# Mutating a nanobody against Phytoplasma acyl carrier protein

The target is acyl carrier protein from Phytoplasma, and the binder is a nanobody (VHH). All structures and binding outcomes here are computed, and none has been checked by experiment.

Target sequence: MIFNKIRDIIIMHKSSIRKEKITLETRLKEDLGLDSFDAVELVIQLENTFKIKINDEAMQQFKTIRDIVDYIQ

Starting nanobody: QVQLVETGGGLVQPGGSLRLSCTASGFISNILYLTWYRQAPGKQRELVAVINNRSGERNYTDSVRGRFTISRDNTKNMVYLQMNSLKPEDTAVYYCNVVTNSSWGQGTQVTVSS

The predicted pose of the binder on its target:
Amino acid sequence: MIFNKIRDIIIMHKSSIRKEKITLETRLKEDLGLDSFDAVELVIQLENTFKIKINDEAMQQFKTIRDIVDYIQ
Amino acid sequence: QVQLVETGGGLVQPGGSLRLSCTASGFISNILYLTWYRQAPGKQRELVAVINNRSGERNYTDSVRGRFTISRDNTKNMVYLQMNSLKPEDTAVYYCNVVTNSSWGQGTQVTVSS
Repeated sequence: MIFNKIRDIIIMHKSSIRKEKITLETRLKEDLGLDSFDAVELVIQLENTFKIKINDEAMQQFKTIRDIVDYIQ
Repeated sequence: QVQLVETGGGLVQPGGSLRLSCTASGFISNILYLTWYRQAPGKQRELVAVINNRSGERNYTDSVRGRFTISRDNTKNMVYLQMNSLKPEDTAVYYCNVVTNSSWGQGTQVTVSS
């Protein structure tokens, strides 16, 4: 399931984040506190896991977990 | 694709400094994230530093925070990494990149040896 994989990648990247706090509506910056270093690392892991490319325009549009799920689907 | 050429590496004693340069073949002004990575022998390549090209915000991996500074010059299509207070564990091949690239330059070797 795409959501579960994304959630697991985020938790592996930043282990202080509680699994139960992550929903489709969770905001990457405001709720999870992810900065630009986090963003670049997450994009790399997403690309490797899902075998896709994520360009700068897509990265700017990622505000919530749902945005990432919708991009991958 | 932007071709990237890294220079400025070398052999330096612990506590020393180096400034790495990265020359891009195309305009970097439209690229959101400019990055430096490093790869030590037998290890995976790791992200070291990021600069958000629009805001100027800089972020680093914990092991280099306070010692390394990423910067860029959009008019010269250059990315830089100032490395101060170098330690033996900083020994690696250093690569610049941009998120949109799928390929890497040859990198520049940094060796910190007592």

Residues are numbered sequentially along each chain, not by an antibody scheme.

The starting design sits on a largely helical surface. In CDR1, Leu32 lies against target Asp56 and Gln60, hydrogen bonding to Asp56 through its backbone. Binder Tyr33 covers target Ser36, Val40 and Met59, and binder Thr35 also meets Val40. In CDR2, Val50 and Asn59 contact the target's Asp35–Val40 stretch, while Arg54 hydrogen bonds to target Gln60. Framework Leu47 and Thr61 flank target Phe37, and CDR3 Val99 reaches target Val40 and Met59.

Each variant is built on and compared with the reference, the best design so far. Mutations always refer to the binder.

## 1. T35I and V50Y

When T35I and V50Y are introduced, the predicted complex is far weaker, with no reliable pose. Both original side chains touch target Val40, and binder Val50 also meets target Ser36 and Phe37. Tyrosine may be too bulky there, but the two effects cannot be separated. The starting design remains the reference.

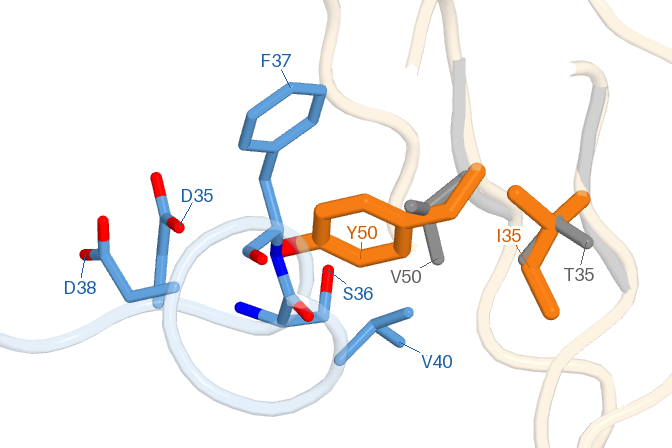
T35I and V50Y laid onto the earlier pose near target Ser36, Phe37 and Val40, with old side chains gray, new ones orange and target residues blue. Only one of the repeated predictions is pictured each time, with dashes for its possible hydrogen bonds; only those that persist from model to model count as bonds in the text.

## 2. I31R and L32H

In the I31R/L32H variant, predicted recognition of the target is essentially intact. Binder Arg31, like the isoleucine, only grazes target Asp56. Binder His32 still rests against target Asp56 and Gln60 but lacks the backbone hydrogen bond. The binder's Thr35 and Arg54 also lose their contact with target Val40 and bond to Gln60, respectively. Neither mutation is kept.

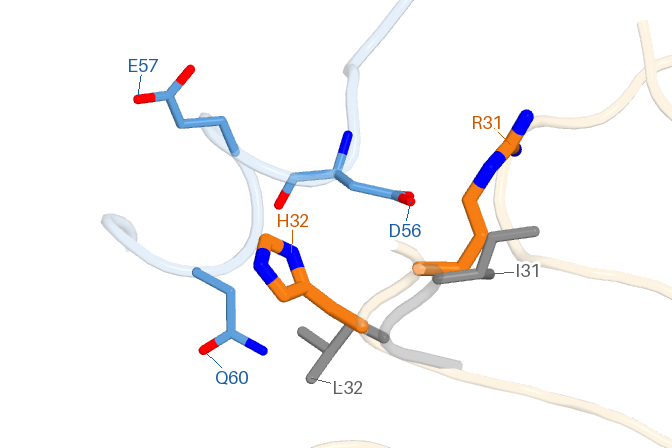
I31R and L32H near target Asp56 and Gln60.

## 3. T35L

Seemingly, the T35L variant's predicted affinity is about the same as the reference's. Leucine touches target Val40 just as threonine does, so the extra hydrophobic bulk appears to add little. Threonine stays.

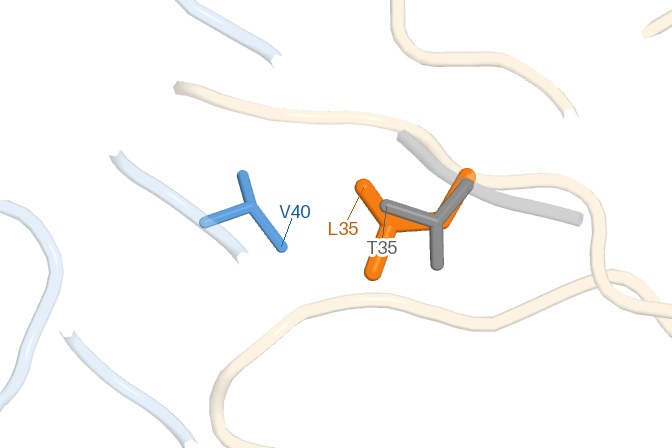
T35L beside target Val40.

## 4. V99L

Predicted affinity class for V99L: improved. The longer CDR3 side chain keeps its contacts with target Val40 and Met59, and the residue gains a backbone hydrogen bond to target Lys53. Leucine may let the loop settle better while still covering this nonpolar patch. The variant becomes the reference.

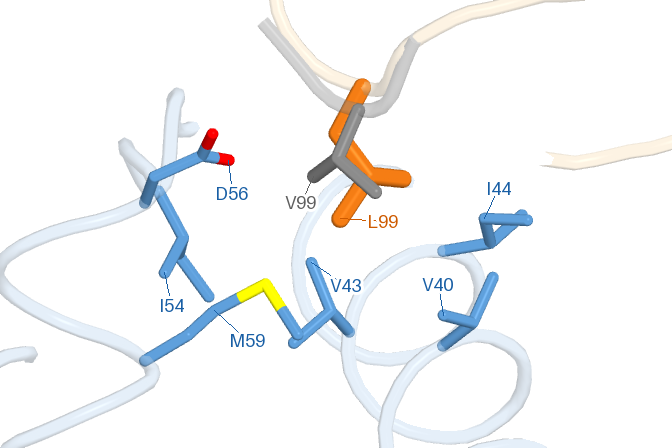
V99L among target Val40, Ile54 and Met59.

## 5. L32F and Y33S

L32F and Y33S, when placed in the reference, shift predicted binding very unfavorably, and the model cannot place the binder with confidence. Serine is too small to span target Ser36, Val40 and Met59 as tyrosine does, which is a plausible cause. Phenylalanine could also disturb the contacts with target Asp56 and Gln60. Both are discarded.

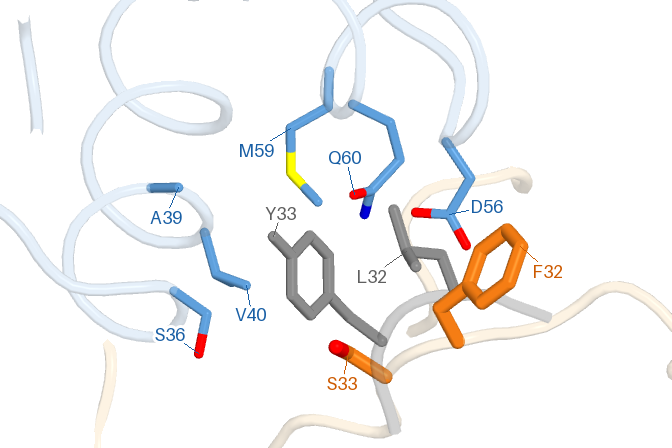
L32F and Y33S near target Val40, Asp56, Met59 and Gln60.

## 6. Y33A

As a variant of the reference, Y33A is predicted to be a far weaker binder, again without a dependable pose. Here, shrinking binder residue 33 is enough by itself, suggesting that target Val40 and Met59 need a substantial side chain over them. Tyrosine is retained.

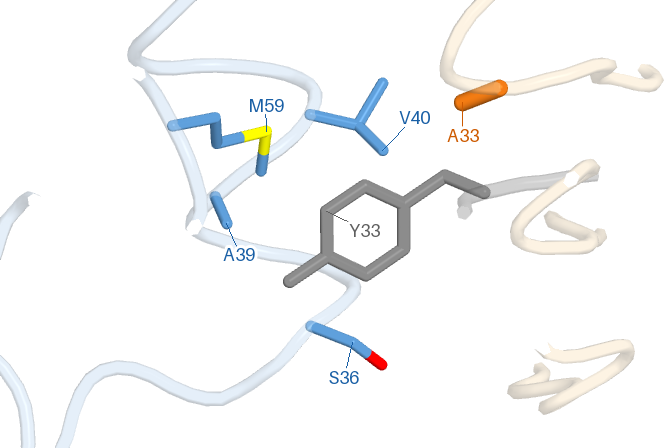
Y33A facing target Ser36, Val40 and Met59.

## 7. L99G

When L99G is introduced, the modelled complex is weaker. Glycine gives up the contacts with target Val40 and Met59 and the bond to Lys53, and merely brushes Asp56. Binder Tyr33 picks up target Ala39, apparently too little to offset the lost packing and a more flexible loop. Leucine stays.

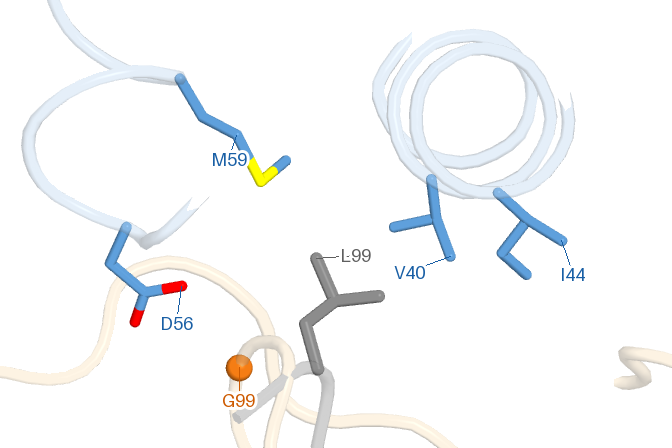
L99G near target Val40, Asp56 and Met59.

## 8. L32D and V50M

In the L32D/V50M variant, predicted recognition is far poorer, and no trustworthy pose emerges. Aspartate would put a negative charge where leucine meets target Asp56. Methionine could crowd the spot where valine fits against target Phe37 and Val40. Either may be responsible, and both are dropped.

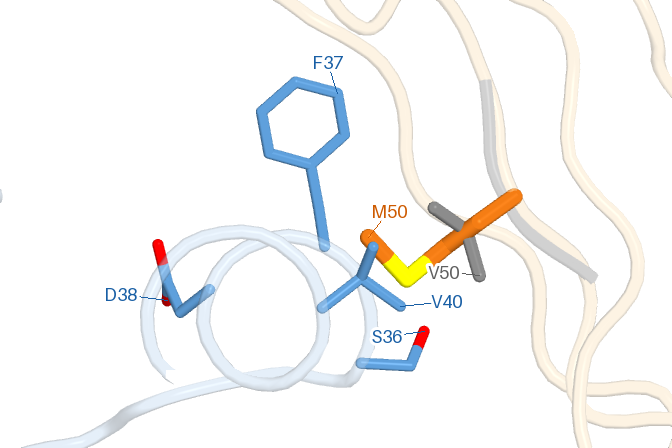
V50M laid onto the earlier pose near target Ser36, Phe37 and Val40.

## 9. T100A

Seemingly, the T100A variant's predicted affinity is far higher than the reference's. In CDR3, threonine only skims target Lys53 and Asp56, whereas alanine nestles against target Asn55. Binder Ser102 gains a hydrogen bond to target Lys53, although binder Leu99 loses contact with target Val40 and Met59. The smaller residue probably lets CDR3 reseat along the target's Lys53–Asn55 loop. This is the new reference.

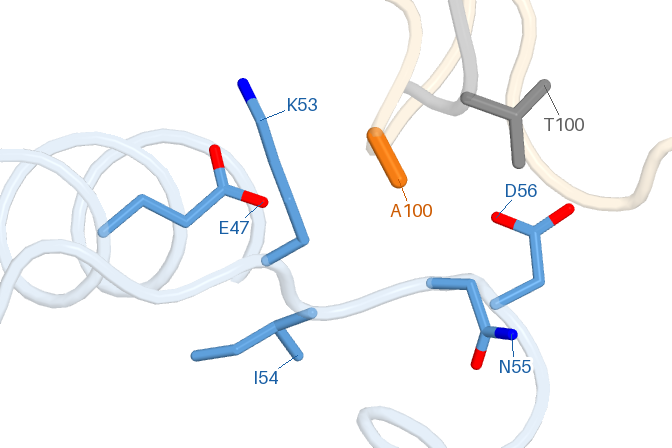
T100A beside target Lys53, Asn55 and Asp56.

## 10. N59S

Predicted affinity class for N59S: essentially unaltered. Binder Asn59 touches target Asp35 and Phe37 and hydrogen bonds to Ser36. Serine keeps the Phe37 contact and bonds to that residue's backbone instead. Meanwhile, binder Glu57 bonds to target Ser36 and binder Val50 touches it, so the exchanges seem to balance. Asparagine stays.

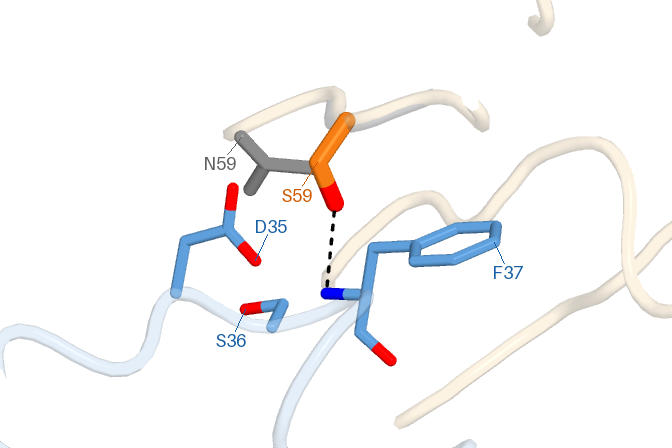
N59S near target Asp35, Ser36 and Phe37.

## 11. T35I and L99Q

T35I and L99Q, when placed in the reference, shift predicted binding very unfavorably and leave the pose uncertain. In the reference, binder Thr35 is only just in reach of target Val40, and binder Leu99 leans on target Asp56. Polar glutamine may suit the nearby nonpolar patch poorly, or branched isoleucine may fit badly. Neither is tested alone here, and neither is kept.

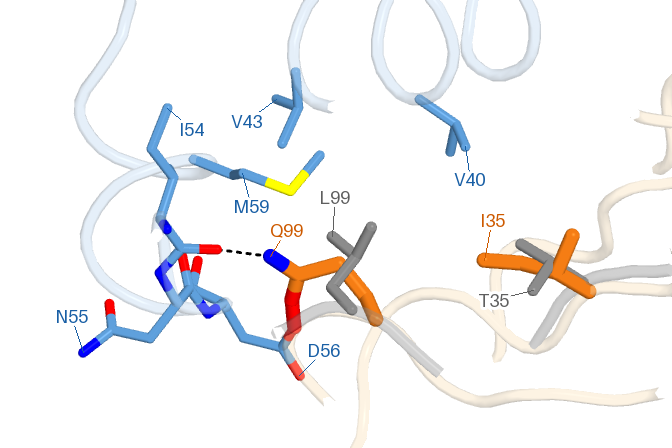
T35I and L99Q near target Val40, Asp56 and Met59.

## 12. Y33R

As a variant of the reference, Y33R is predicted to be a weaker binder, and the pose shifts. Arginine leaves target Val40 and Met59 for Ile44, forms salt bridges with Glu47 and Asp56, and bonds to the Ile54 backbone. Binder Asn52 and Arg54 also engage target Asp56. However, binder Leu32 loses its backbone bond to Asp56, and framework Tyr37 leaves target Ile44. The new charge pairs apparently do not repay the lost packing, so the mutation is dropped.

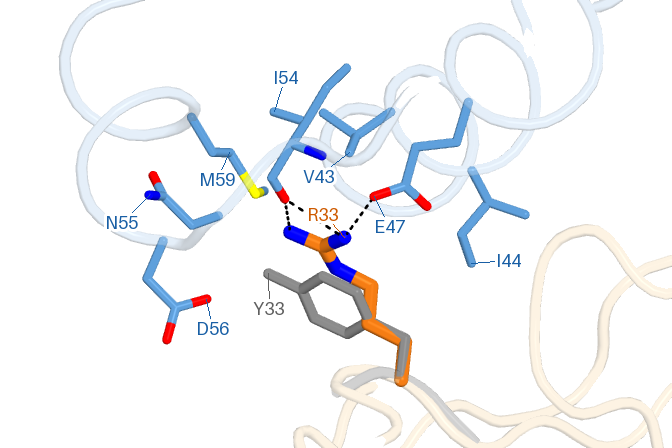
Y33R near target Ile44, Glu47 and Asp56, with the old binder laid onto the new pose.

## 13. N59D and S102Y

When N59D and S102Y are introduced, the predicted complex is far weaker. Binder Asp59 keeps touching target Phe37, but loses the bond to Ser36 and sits near the like-charged target Asp35. Binder Tyr102 rests against target Lys53 without serine's hydrogen bond. Repulsion and lost bonds could both contribute. The reference is unchanged.

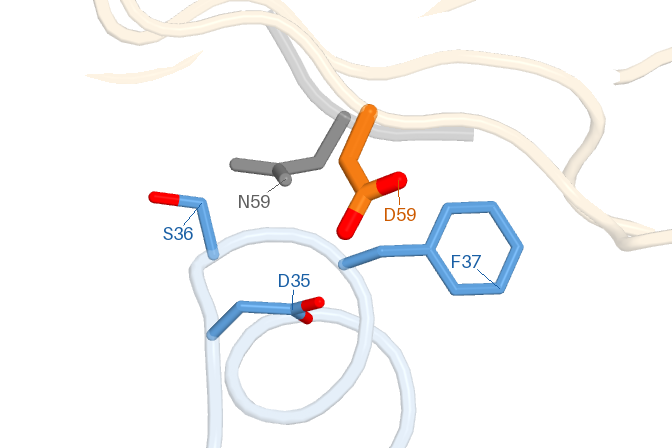
N59D near target Asp35, Ser36 and Phe37.

## 14. Y33Q

In the Y33Q variant, predicted recognition is poorer. Glutamine keeps target Met59 and gains a backbone hydrogen bond to target Asp56, but no longer reaches Val40. Binder Asn59 also slips off target Asp35. A polar side chain seems a poorer cover for this patch, and tyrosine stays.

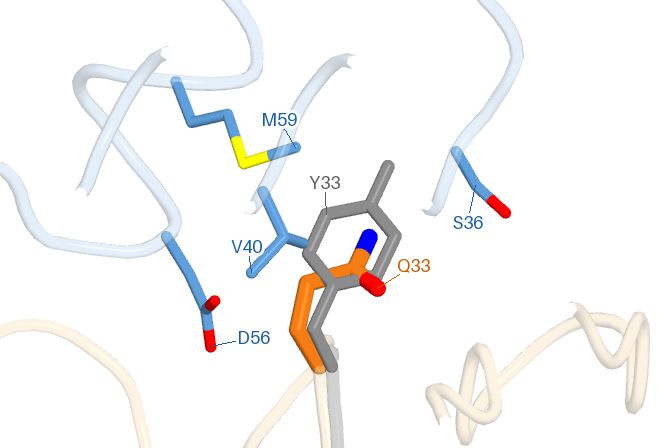
Y33Q near target Val40, Asp56 and Met59.

## 15. L32H and Y33I

Seemingly, the L32H/Y33I variant's predicted affinity is higher than the reference's. Binder His32 keeps the backbone bond to target Asp56 but sheds leucine's packing against Asp56 and Gln60. Binder Ile33 leaves target Val40, fits against Asp56 and Met59, and adds its own backbone bond to Asp56.

Binder Thr35 now meets target Val40. Binder Val50 touches target Ser36, and binder Glu57 replaces Asn59 in bonding to it. A compact hydrophobic residue may let CDR1 seat more closely, though the gain belongs to the pair. Both mutations enter the reference.

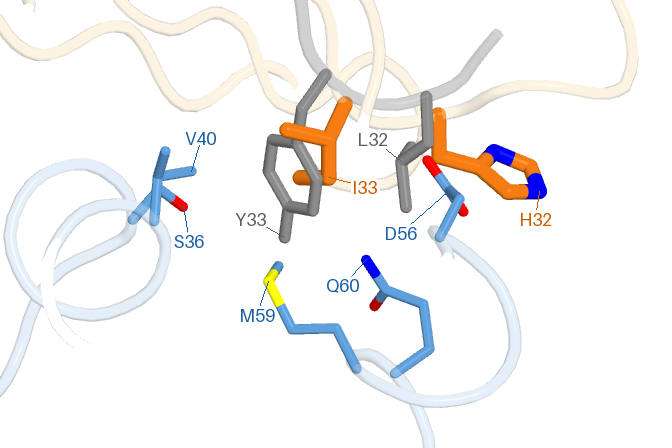
L32H and Y33I near target Asp56, Met59 and Gln60.

## 16. I33N

Predicted affinity class for I33N: compromised. Asparagine keeps the backbone bond to target Asp56, bonds to it further and touches Val40, but abandons Met59. The binder's Thr35, Val50 and Arg54 lose their respective links to target Val40, Ser36 and Gln60, while its His32 and Asn59 regain earlier contacts. Nonpolar packing seems worth more here than added hydrogen bonding. Isoleucine stays.

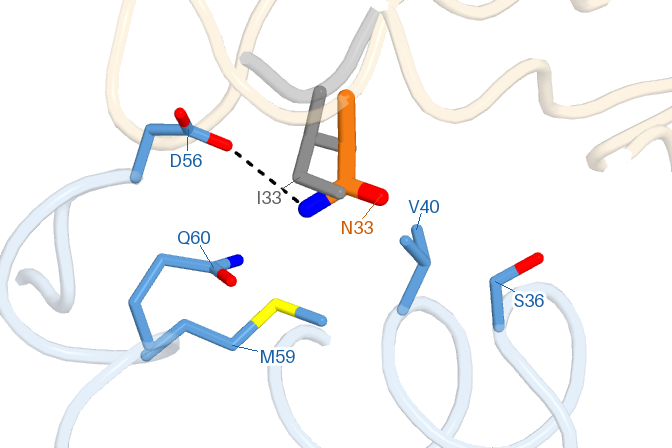
I33N near target Val40, Asp56 and Met59.

## 17. T35Q

T35Q, when placed in the reference, leaves predicted binding about where it was. Glutamine touches target Val40, as threonine and leucine do, so the position appears to accept both polar and nonpolar residues. The mutation is not kept.

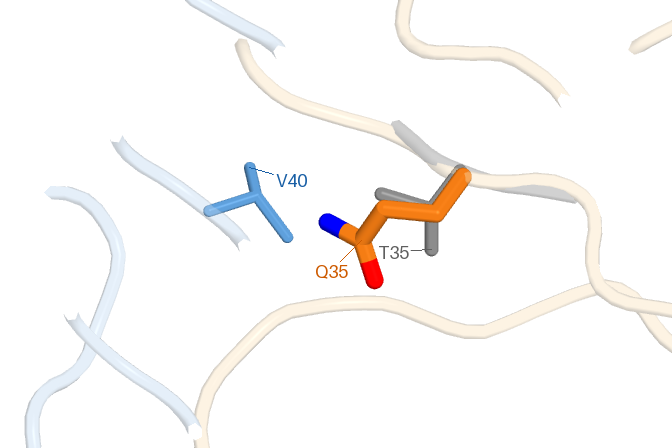
T35Q beside target Val40.

## 18. I33F and E57Y

As a variant of the reference, I33F/E57Y is predicted to be a far weaker binder. Phenylalanine covers target Val40 and Met59 but loses the backbone bond to Asp56. In CDR2, tyrosine removes a negative charge near target Asp35, yet forfeits glutamate's hydrogen bonds to target Ser36 and its backbone. Binder Thr35 and Arg54 also lose hold of target Val40 and Gln60. The lost bonds probably matter, but neither mutation can be singled out, and both are dropped.

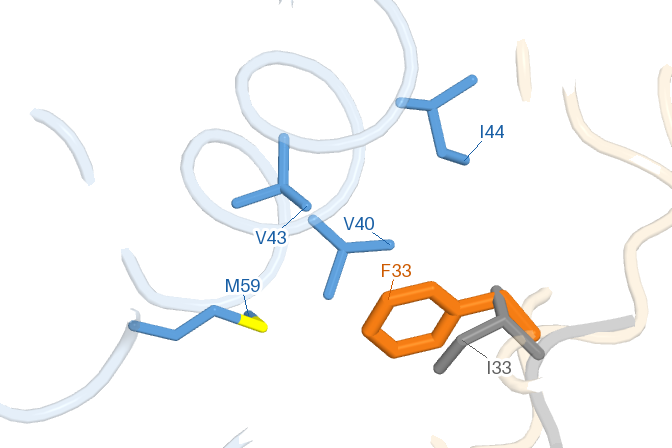
I33F near target Val40 and Met59, with the old binder laid onto the new pose.

## The final design and what the target wants

The best design is variant 15, carrying L32H, Y33I, V99L and T100A. Its modelled interface is confident, and its predicted binding is far better than that of the start.

Final nanobody: QVQLVETGGGLVQPGGSLRLSCTASGFISNIHILTWYRQAPGKQRELVAVINNRSGERNYTDSVRGRFTISRDNTKNMVYLQMNSLKPEDTAVYYCNVLANSSWGQGTQVTVSS

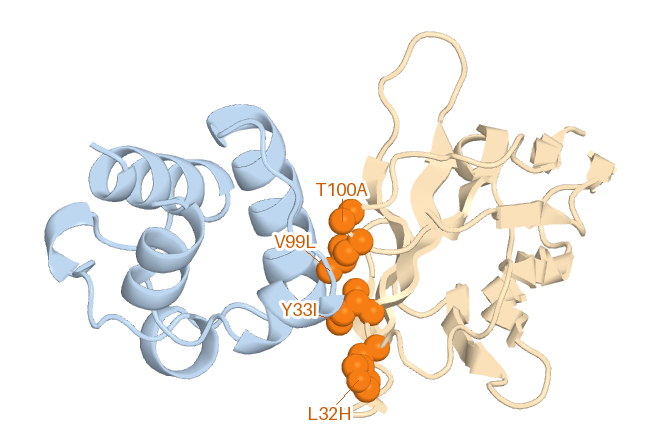
The whole final complex, with the target pale blue, the binder pale orange and side chains that differ from the start as orange spheres.

The predictions favor nonpolar cover for target Phe37, Val40 and Met59, edged by hydrogen bonds to target Ser36, Asp56 and Gln60.

In the binder's CDR1, they favor a substantial, largely nonpolar residue at 33 against target Met59. The best combination is Ile33 with His32, both bonding to target Asp56 through their backbones. In CDR3, they favor leucine at 99 and a small alanine at 100 against target Asn55.

The binder's Tyr37, Leu47, Val50 and Thr61 supply the remaining packing over target Phe37, Val40 and Ile44, while its Glu57 and Arg54 bond to target Ser36 and Gln60. Binder position 35 tolerates leucine or glutamine, and 59 tolerates serine.

The predictions disfavor alanine, arginine, glutamine and asparagine at binder position 33, and glycine at 99. On weaker evidence, from paired mutations only, they also argue against larger residues at 50, isoleucine at 35, aspartate at 32 or 59 beside the target's own aspartates, and replacing the hydrogen-bonding residues at 57 or 102 with tyrosine.